# Sequence changes in an antibody Fv modelled against an EfeO-type cupredoxin-like protein

The target was an EfeO-type cupredoxin-like domain-containing protein from Streptomyces.

Target sequence: MRPGVKITVDNKDSAPHTVTASGGKGGFDTGTIKGGATATFTAPGKPGSYPYFCDIHEYMKGKLTVRG

Starting Fv, with heavy (HC) and light (LC) chains each numbered sequentially: VH: QVQLVESGGGVVQPGRSLRLSCAASGFTFSNNAMHWVRQAPGKGLEWVAIILLDGGEKYYADSVKGRFTISRDNSKNTLHLQMNSLRAEDTAIYYCARAGGRNGNYGRSSGMDVWGQGTTVTVSS VL: QSVLTQPPSVSEAPRQRVTISCSGSSSNIGERLVNWYQQFPGKAPKLLIYYNDERASGVSDRFSGSKSGTSASLAISGLQSEDEAYYYCAAHDSILSQTVFGGGTKLTVL

A model of the two together, with the target as the first chain:
């Protein structure tokens, strides 16, 4: 994934979700995406691995990889 | 104007029950996770419970599990805390607080951006 | 005993800078967002910092937050007597599935 691109997140579930970066300044957060809805966020500007979590469901997490 | 107002505090004997209420206004209540936080006299803040935006998931501090129940009525914009089997160590000011985050993230890691004035619960013989 | 560790008190002269530390673990500060609250005696807490380092609406730029690893810090520059208060860090803990607070730090402006 390239730095600075807009990413669309489709929530295919009926439950609400977020995609929230664990990191500090400049970290992404889609906000609450209601079931069946979409949201966008901007990928981090620097290459790296960026852990993220759902702020609603405790065990839902992932990593966003940004490549040069 | 966003506002939270707690009520239902009072003086009760150990072992008795009390029900706190928190009236919300000025925002779409059903969009936010809601917390109860308490503060014993002269002590720091202690988190008590959270209820998520749809009322489906609830989490409690170990000190209150099995005795307290958080609930919400989104049609009346109210949050509740049912407190059973009260103990002296439950004596505190009880605050309700709204989770508010960036871009409408109203989940559990979001800061508590609106607080009520608190309601006092005293548990003594 | 708080899950997050803060010094019980800090003090500094007016117009100087002070930092308040908050030490946690990988399951809270390490992977989740740090929030900071200010509380004056007899008043409800007020959100100062959320998302580790973002000031809440209306908060002076004299307040700043940061985190590194499993520790966080609140810095207050240009100290004023009106900054005398208690300051609490907080974060969600993913193992406990709870919000955890620090024990609070009393700031005294000398």

All structures and binding outcomes described here were computed predictions, not measurements.

## Candidate 1: LC E31D

LC E31D roughly matched the parent sequence, meaning the best design so far, in predicted binding. In CDR-L1, the glutamate had formed a salt bridge with target K61 and a backbone hydrogen bond to target S22. The shorter aspartate kept only the hydrogen bond, suggesting that the salt bridge contributed little. The change was not retained.

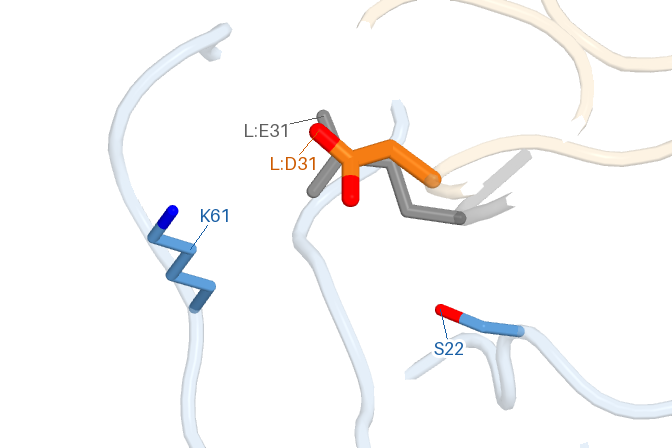
LC E31D near target S22 and K61, with the old side chain gray, the new one orange and target residues blue. Here and below, any dashes link polar atoms that lie close in one sampled model; the text goes by what most predictions agree on, which may be fewer bonds.

## Candidate 2: LC L33F

After LC L33F, predicted affinity was about the same. This CDR-L1 leucine had rested against target F53, whereas the larger phenylalanine lay against target T20, G23 and G24. LC E31 gained a backbone hydrogen bond with target G23 but lost its salt bridge, and HC R102 and S109 also lost contacts. Gains and losses appeared to cancel, and leucine was kept.

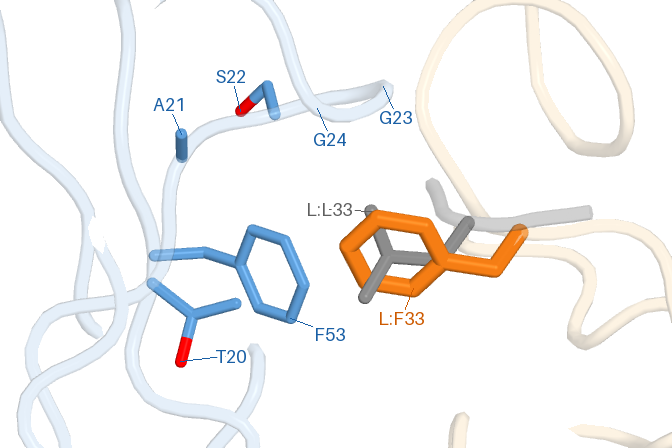
LC L33F with target T20, A21, S22, G23, G24 and F53.

## Candidate 3: HC N103K

When HC N103K was introduced, the prediction was a large improvement in binding. The CDR-H3 asparagine had hydrogen-bonded to the backbone of target D29, while lysine only grazed target G27 and D29 to G31. Elsewhere, the HC Y106 backbone gained a hydrogen bond to target T32, and LC E31 and L33 engaged target G23, as some contacts with target F53 and E58 disappeared.

The lysine's own contacts did not explain the gain. A positive charge near acidic target D29 may have helped, as may the resettling of the loops. The change was carried forward.

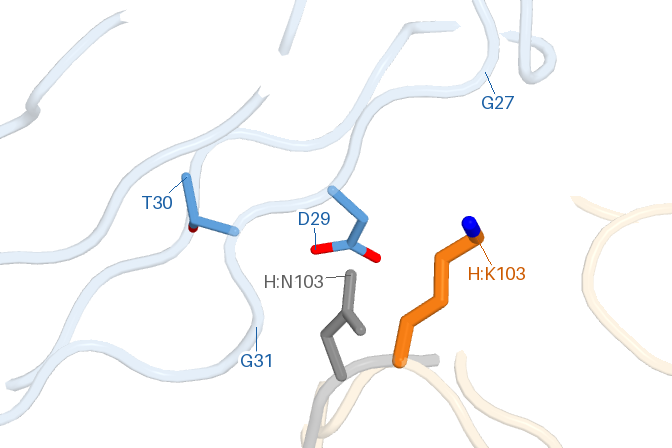
HC N103K with target G27, D29, T30 and G31.

## Candidate 4: LC E31H + N52T + H92N

The LC E31H + N52T + H92N candidate was predicted to bind far more loosely than the parent sequence. LC E31 and N52 (CDR-L2) had hydrogen-bonded to the backbone of target G23, and LC H92 (CDR-L3) had bonded to and packed against target E58. The candidate could not be placed reliably on the target, so its contacts were unknown and no single change could be blamed. The set was discarded.

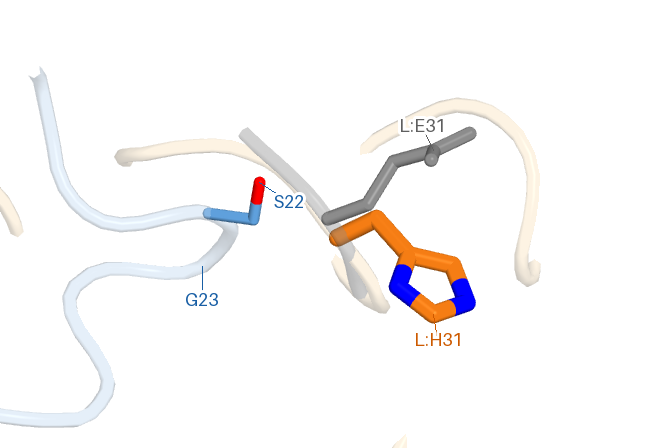
LC E31H near target S22 and G23, with the candidate superimposed on the parent pose.

## Candidate 5: HC R108A + HC S110T + LC E31L

Against the target, HC R108A + HC S110T + LC E31L performed far worse in prediction than the parent sequence. In CDR-H3, R108 had packed against target D55, hydrogen-bonded to the target I56 backbone and formed a salt bridge with target E58. Alanine kept only its main-chain bonds to D55.

HC T110 still skimmed target D55, and LC L31 preserved the backbone bond with target G23. Truncating the arginine was therefore the likeliest cause, although it was not isolated, and HC Y106 and LC Y51 also lost contacts. Nothing was retained.

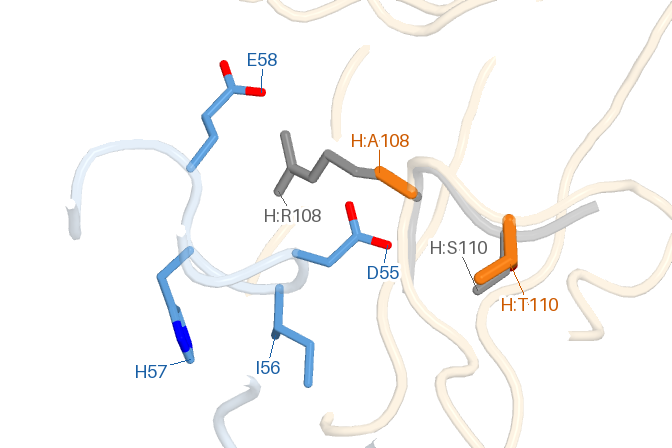
HC R108A + S110T with target D55, I56, H57 and E58.

## Candidate 6: HC Y106T + R108H + M112L

The CDR-H3 set HC Y106T + R108H + M112L outperformed the parent sequence in predicted binding. Histidine kept the hydrogen bonds to target D55 and I56, gave up the salt bridge with E58, and packed against I56 instead of D55. HC T106 preserved the backbone bond to target T32, although HC G104 lost its bond with that residue's main chain. HC position 112 made no stable target contact before or after.

A compact ring able both to hydrogen-bond and to cover an aliphatic side chain plausibly suited target I56, but credit could not be assigned to one change. All three were carried forward.

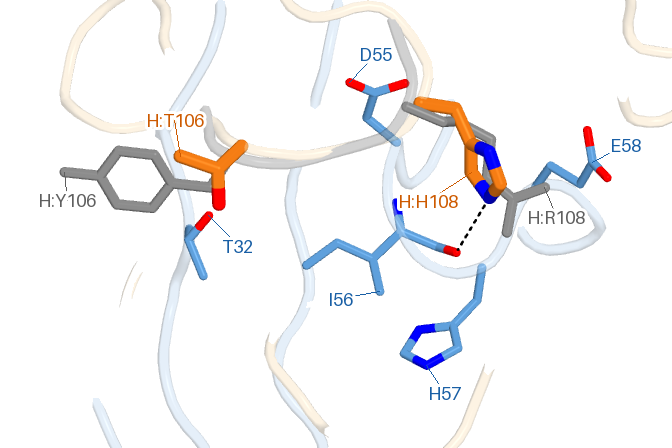
HC Y106T + R108H with target T32, D55, I56, H57 and E58.

## Candidate 7: HC G104H + T106L + H108R

After HC G104H + T106L + H108R, computed affinity was far lower. HC positions 104 and 106 both lost their backbone bonds to target T32, though the leucine packed there. HC H104 reached target T20, D29 and D55, while HC N105 lost its bond to T20. The restored arginine regained target E58 but no longer contacted I56, and HC N31 and R102 lost hydrogen bonds.

A bulky residue in place of glycine may have distorted CDR-H3 despite making new contacts. The parent sequence stood.

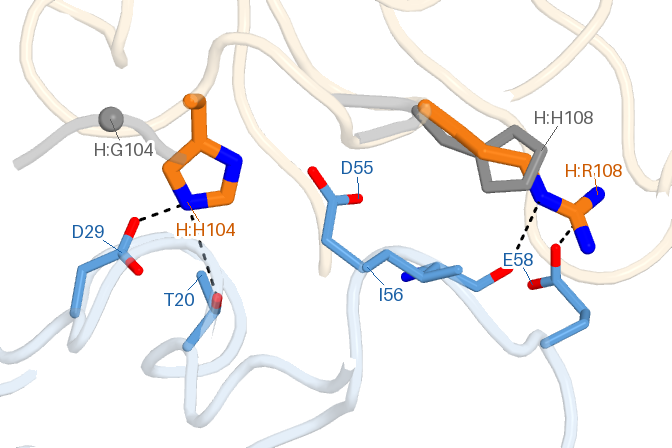
HC G104H + H108R with target T20, D29, D55, I56 and E58.

## Candidate 8: HC E57D + G107R + S109A

Introducing HC E57D + G107R + S109A greatly impaired predicted binding. HC E57 (CDR-H2) and G107 (CDR-H3) had only brushed the target around I56, whereas HC S109 had bonded to target D55 through both backbone and side chain. No dependable pose emerged. Losing the serine hydroxyl or crowding the glycine site were possible, unconfirmed causes, and the changes were dropped.

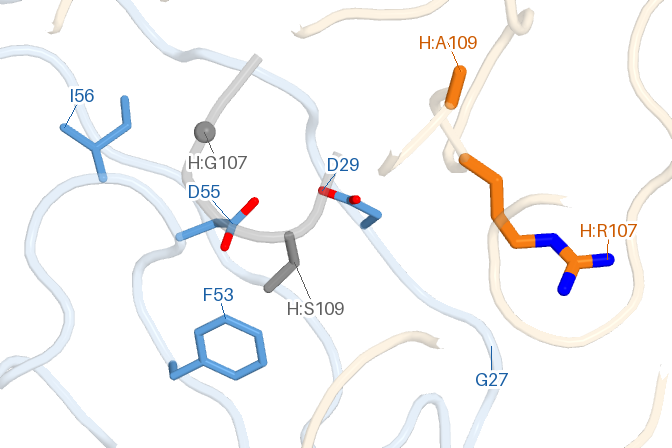
HC G107R + S109A overlaid on the parent pose, with target G27, D29, F53, D55 and I56.

## Candidate 9: HC L52V + G104S + N105F

HC L52V + G104S + N105F was expected to bind more loosely than the parent sequence. In CDR-H2, valine preserved the leucine's packing against target I56. HC S104, however, lost the backbone bond to target T32, and HC F105 merely grazed target G31, where asparagine had hydrogen-bonded to T20 and D29.

A phenyl ring cannot replace those bonds, so it probably suited this polar patch poorly, although the glycine change may also have contributed. HC H108 gained packing against target D55, but the set was not kept.

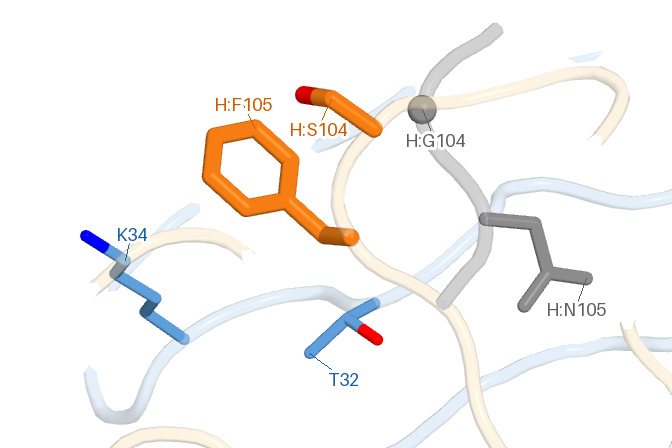
HC G104S + N105F near target T32 and K34, with the parent binder superimposed on the new pose.

## Candidate 10: HC L53E + LC E31I + LC R32D

The HC L53E + LC E31I + LC R32D candidate was predicted to perform far worse against the target. HC L53 (CDR-H2) had packed against target P16 and T32. In CDR-L1, E31 had engaged target G23 and K61, and R32 had lain against target F53.

The new complex was too uncertain for contacts to be assigned. Placing carboxylates at two packing sites, against a surface already bearing acidic residues, may have been unfavorable. The parent sequence was kept.

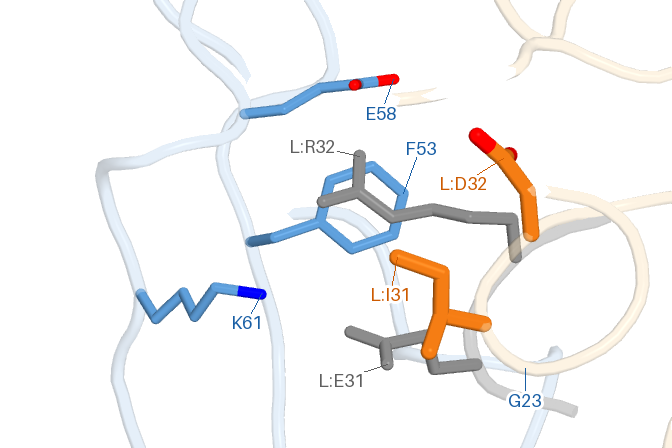
LC E31I + R32D with target G23, F53, E58 and K61.

## Candidate 11: HC G104D + LC N52P + LC H92F

HC G104D + LC N52P + LC H92F underperformed the parent sequence in predicted binding by a wide margin. The original residues had hydrogen-bonded to target T32, G23 and E58, respectively, and no trustworthy placement was obtained for the candidate. Proline and phenylalanine lack side-chain hydrogen-bond donors, and aspartate restricts the backbone more than glycine, so any of the three could have contributed. None was retained.

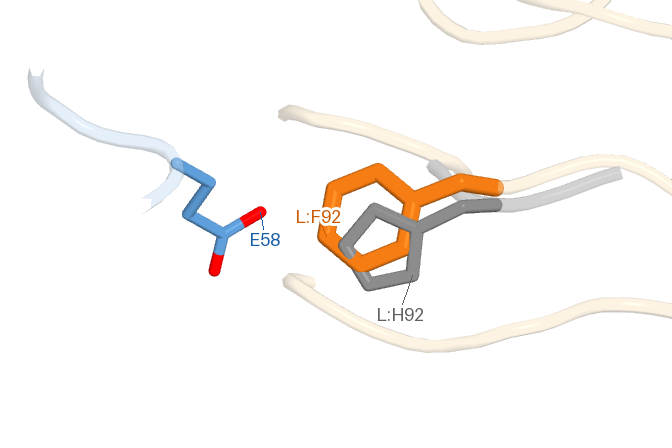
LC H92F beside target E58, with the candidate overlaid on the parent pose.

## Candidate 12: HC D54E + N105H + H108R

After HC D54E + N105H + H108R, modelled affinity was essentially unchanged. In CDR-H2, glutamate still packed against target P16 but lost the aspartate's hydrogen bond to target H57. HC H105 bonded to target D29 and D55 instead of T20 and D29, and packed more broadly. HC R108 exchanged the hydrogen bond to target I56 for a salt bridge with E58, and HC R102 switched from target G27 to a salt bridge with D29.

The new polar contacts may have offset those lost. The parent sequence remained in place.

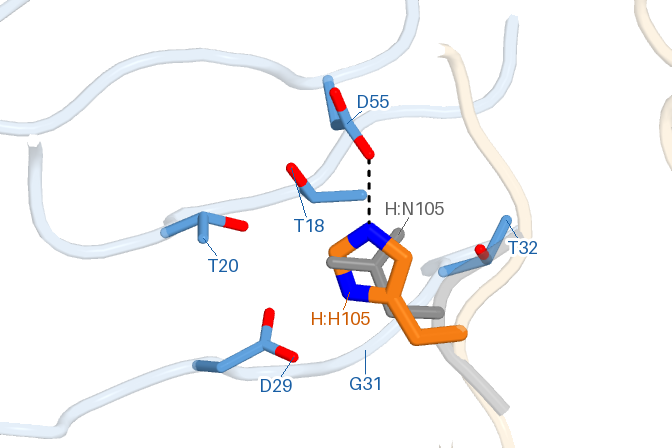
HC N105H with target T18, T20, D29, G31, T32 and D55.

## Candidate 13: LC R32Y

With LC R32Y introduced, no appreciable change in binding was predicted. Tyrosine packed against target F53 as arginine had, and removed a positive charge close to target K61. HC L53, S109 and S110 gained contacts without evident benefit. The site appeared to accept either large side chain, and arginine was kept.

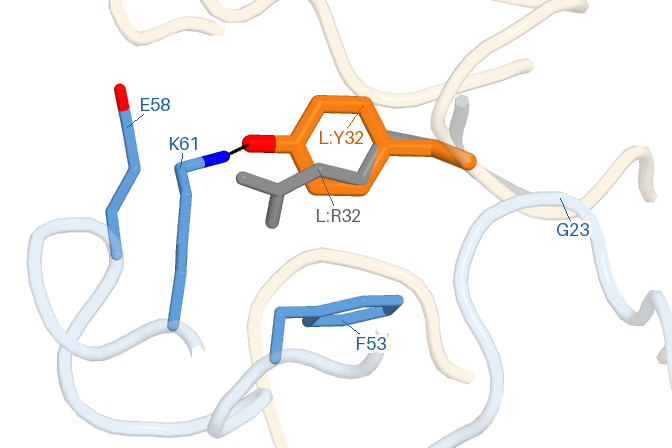
LC R32Y with target G23, F53, E58 and K61.

## Candidate 14: HC H108F

HC H108F was predicted to bind far more loosely than the parent sequence. Phenylalanine kept the main-chain bonds to target D55 and packed against target I56 and E58, but could not hydrogen-bond to the I56 backbone. HC N105 also lost its bond to target T20, and HC T106 reached target T32 through its side chain instead of its backbone.

This isolated change suggested that ring packing alone was insufficient, and that the acidic surroundings favored a polar side chain. Histidine was retained.

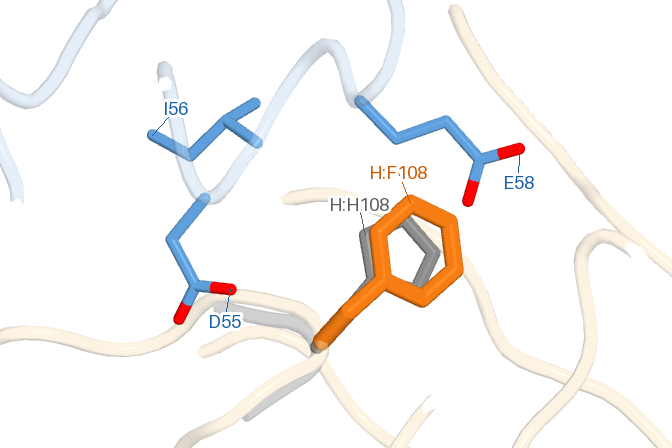
HC H108F with target D55, I56 and E58.

## Candidate 15: HC E57L

Against the target, HC E57L was predicted to perform on par with the parent sequence. Both glutamate and leucine made only glancing contact with target I56 and H57, which probably explained why removing the charge mattered little. The change was not adopted.

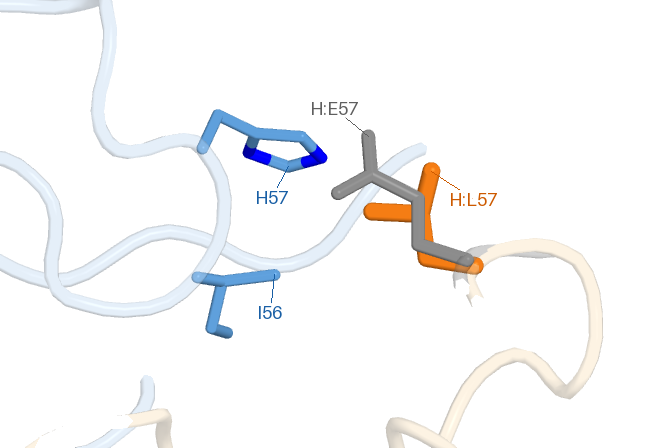
HC E57L with target I56 and H57.

## HC N103K + Y106T + R108H + M112L

The best design overall combined the changes from candidates 3 and 6 with an unaltered LC. Its predicted binding was far better than that of the starting Fv, and its interface was modelled with moderate confidence.

Final sequence: VH: QVQLVESGGGVVQPGRSLRLSCAASGFTFSNNAMHWVRQAPGKGLEWVAIILLDGGEKYYADSVKGRFTISRDNSKNTLHLQMNSLRAEDTAIYYCARAGGRKGNTGHSSGLDVWGQGTTVTVSS VL: QSVLTQPPSVSEAPRQRVTISCSGSSSNIGERLVNWYQQFPGKAPKLLIYYNDERASGVSDRFSGSKSGTSASLAISGLQSEDEAYYYCAAHDSILSQTVFGGGTKLTVL

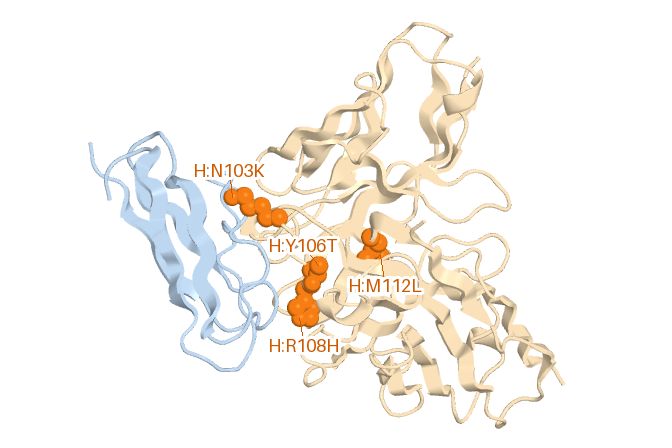
The whole final complex, with the target pale blue, the binder pale orange and side chains that differ from the start shown as orange spheres.

## What the predictions favored

The predictions favored a CDR-H3 rich in hydrogen-bonding groups, facing target T20, D29, T32, D55 and I56. Lysine was strongly preferred to asparagine at HC 103. HC 108 did best with histidine, with arginine workable in some combinations, and HC 105 accommodated asparagine or histidine. Every candidate replacing HC G104 or S109 fared worse, although neither was changed alone.

Around this loop, HC L52 and L53 supplied aliphatic packing against target I56, P16 and T32. LC E31, N52 and K67 bonded to the backbone of target G23, LC Y51 lay against target G24, G27 and D29, and LC H92 and S97 bonded to target E58. LC 32 covered target F53 with either arginine or tyrosine. Single changes at LC 31, LC 33 and HC 57 were tolerated without gain.

The predictions argued most directly against phenylalanine at HC 108. Less certainly, because the evidence came from combined changes, they disfavored alanine there, nonpolar rings at HC 105 or LC 92, and acidic residues at the packing positions HC 53 and LC 32.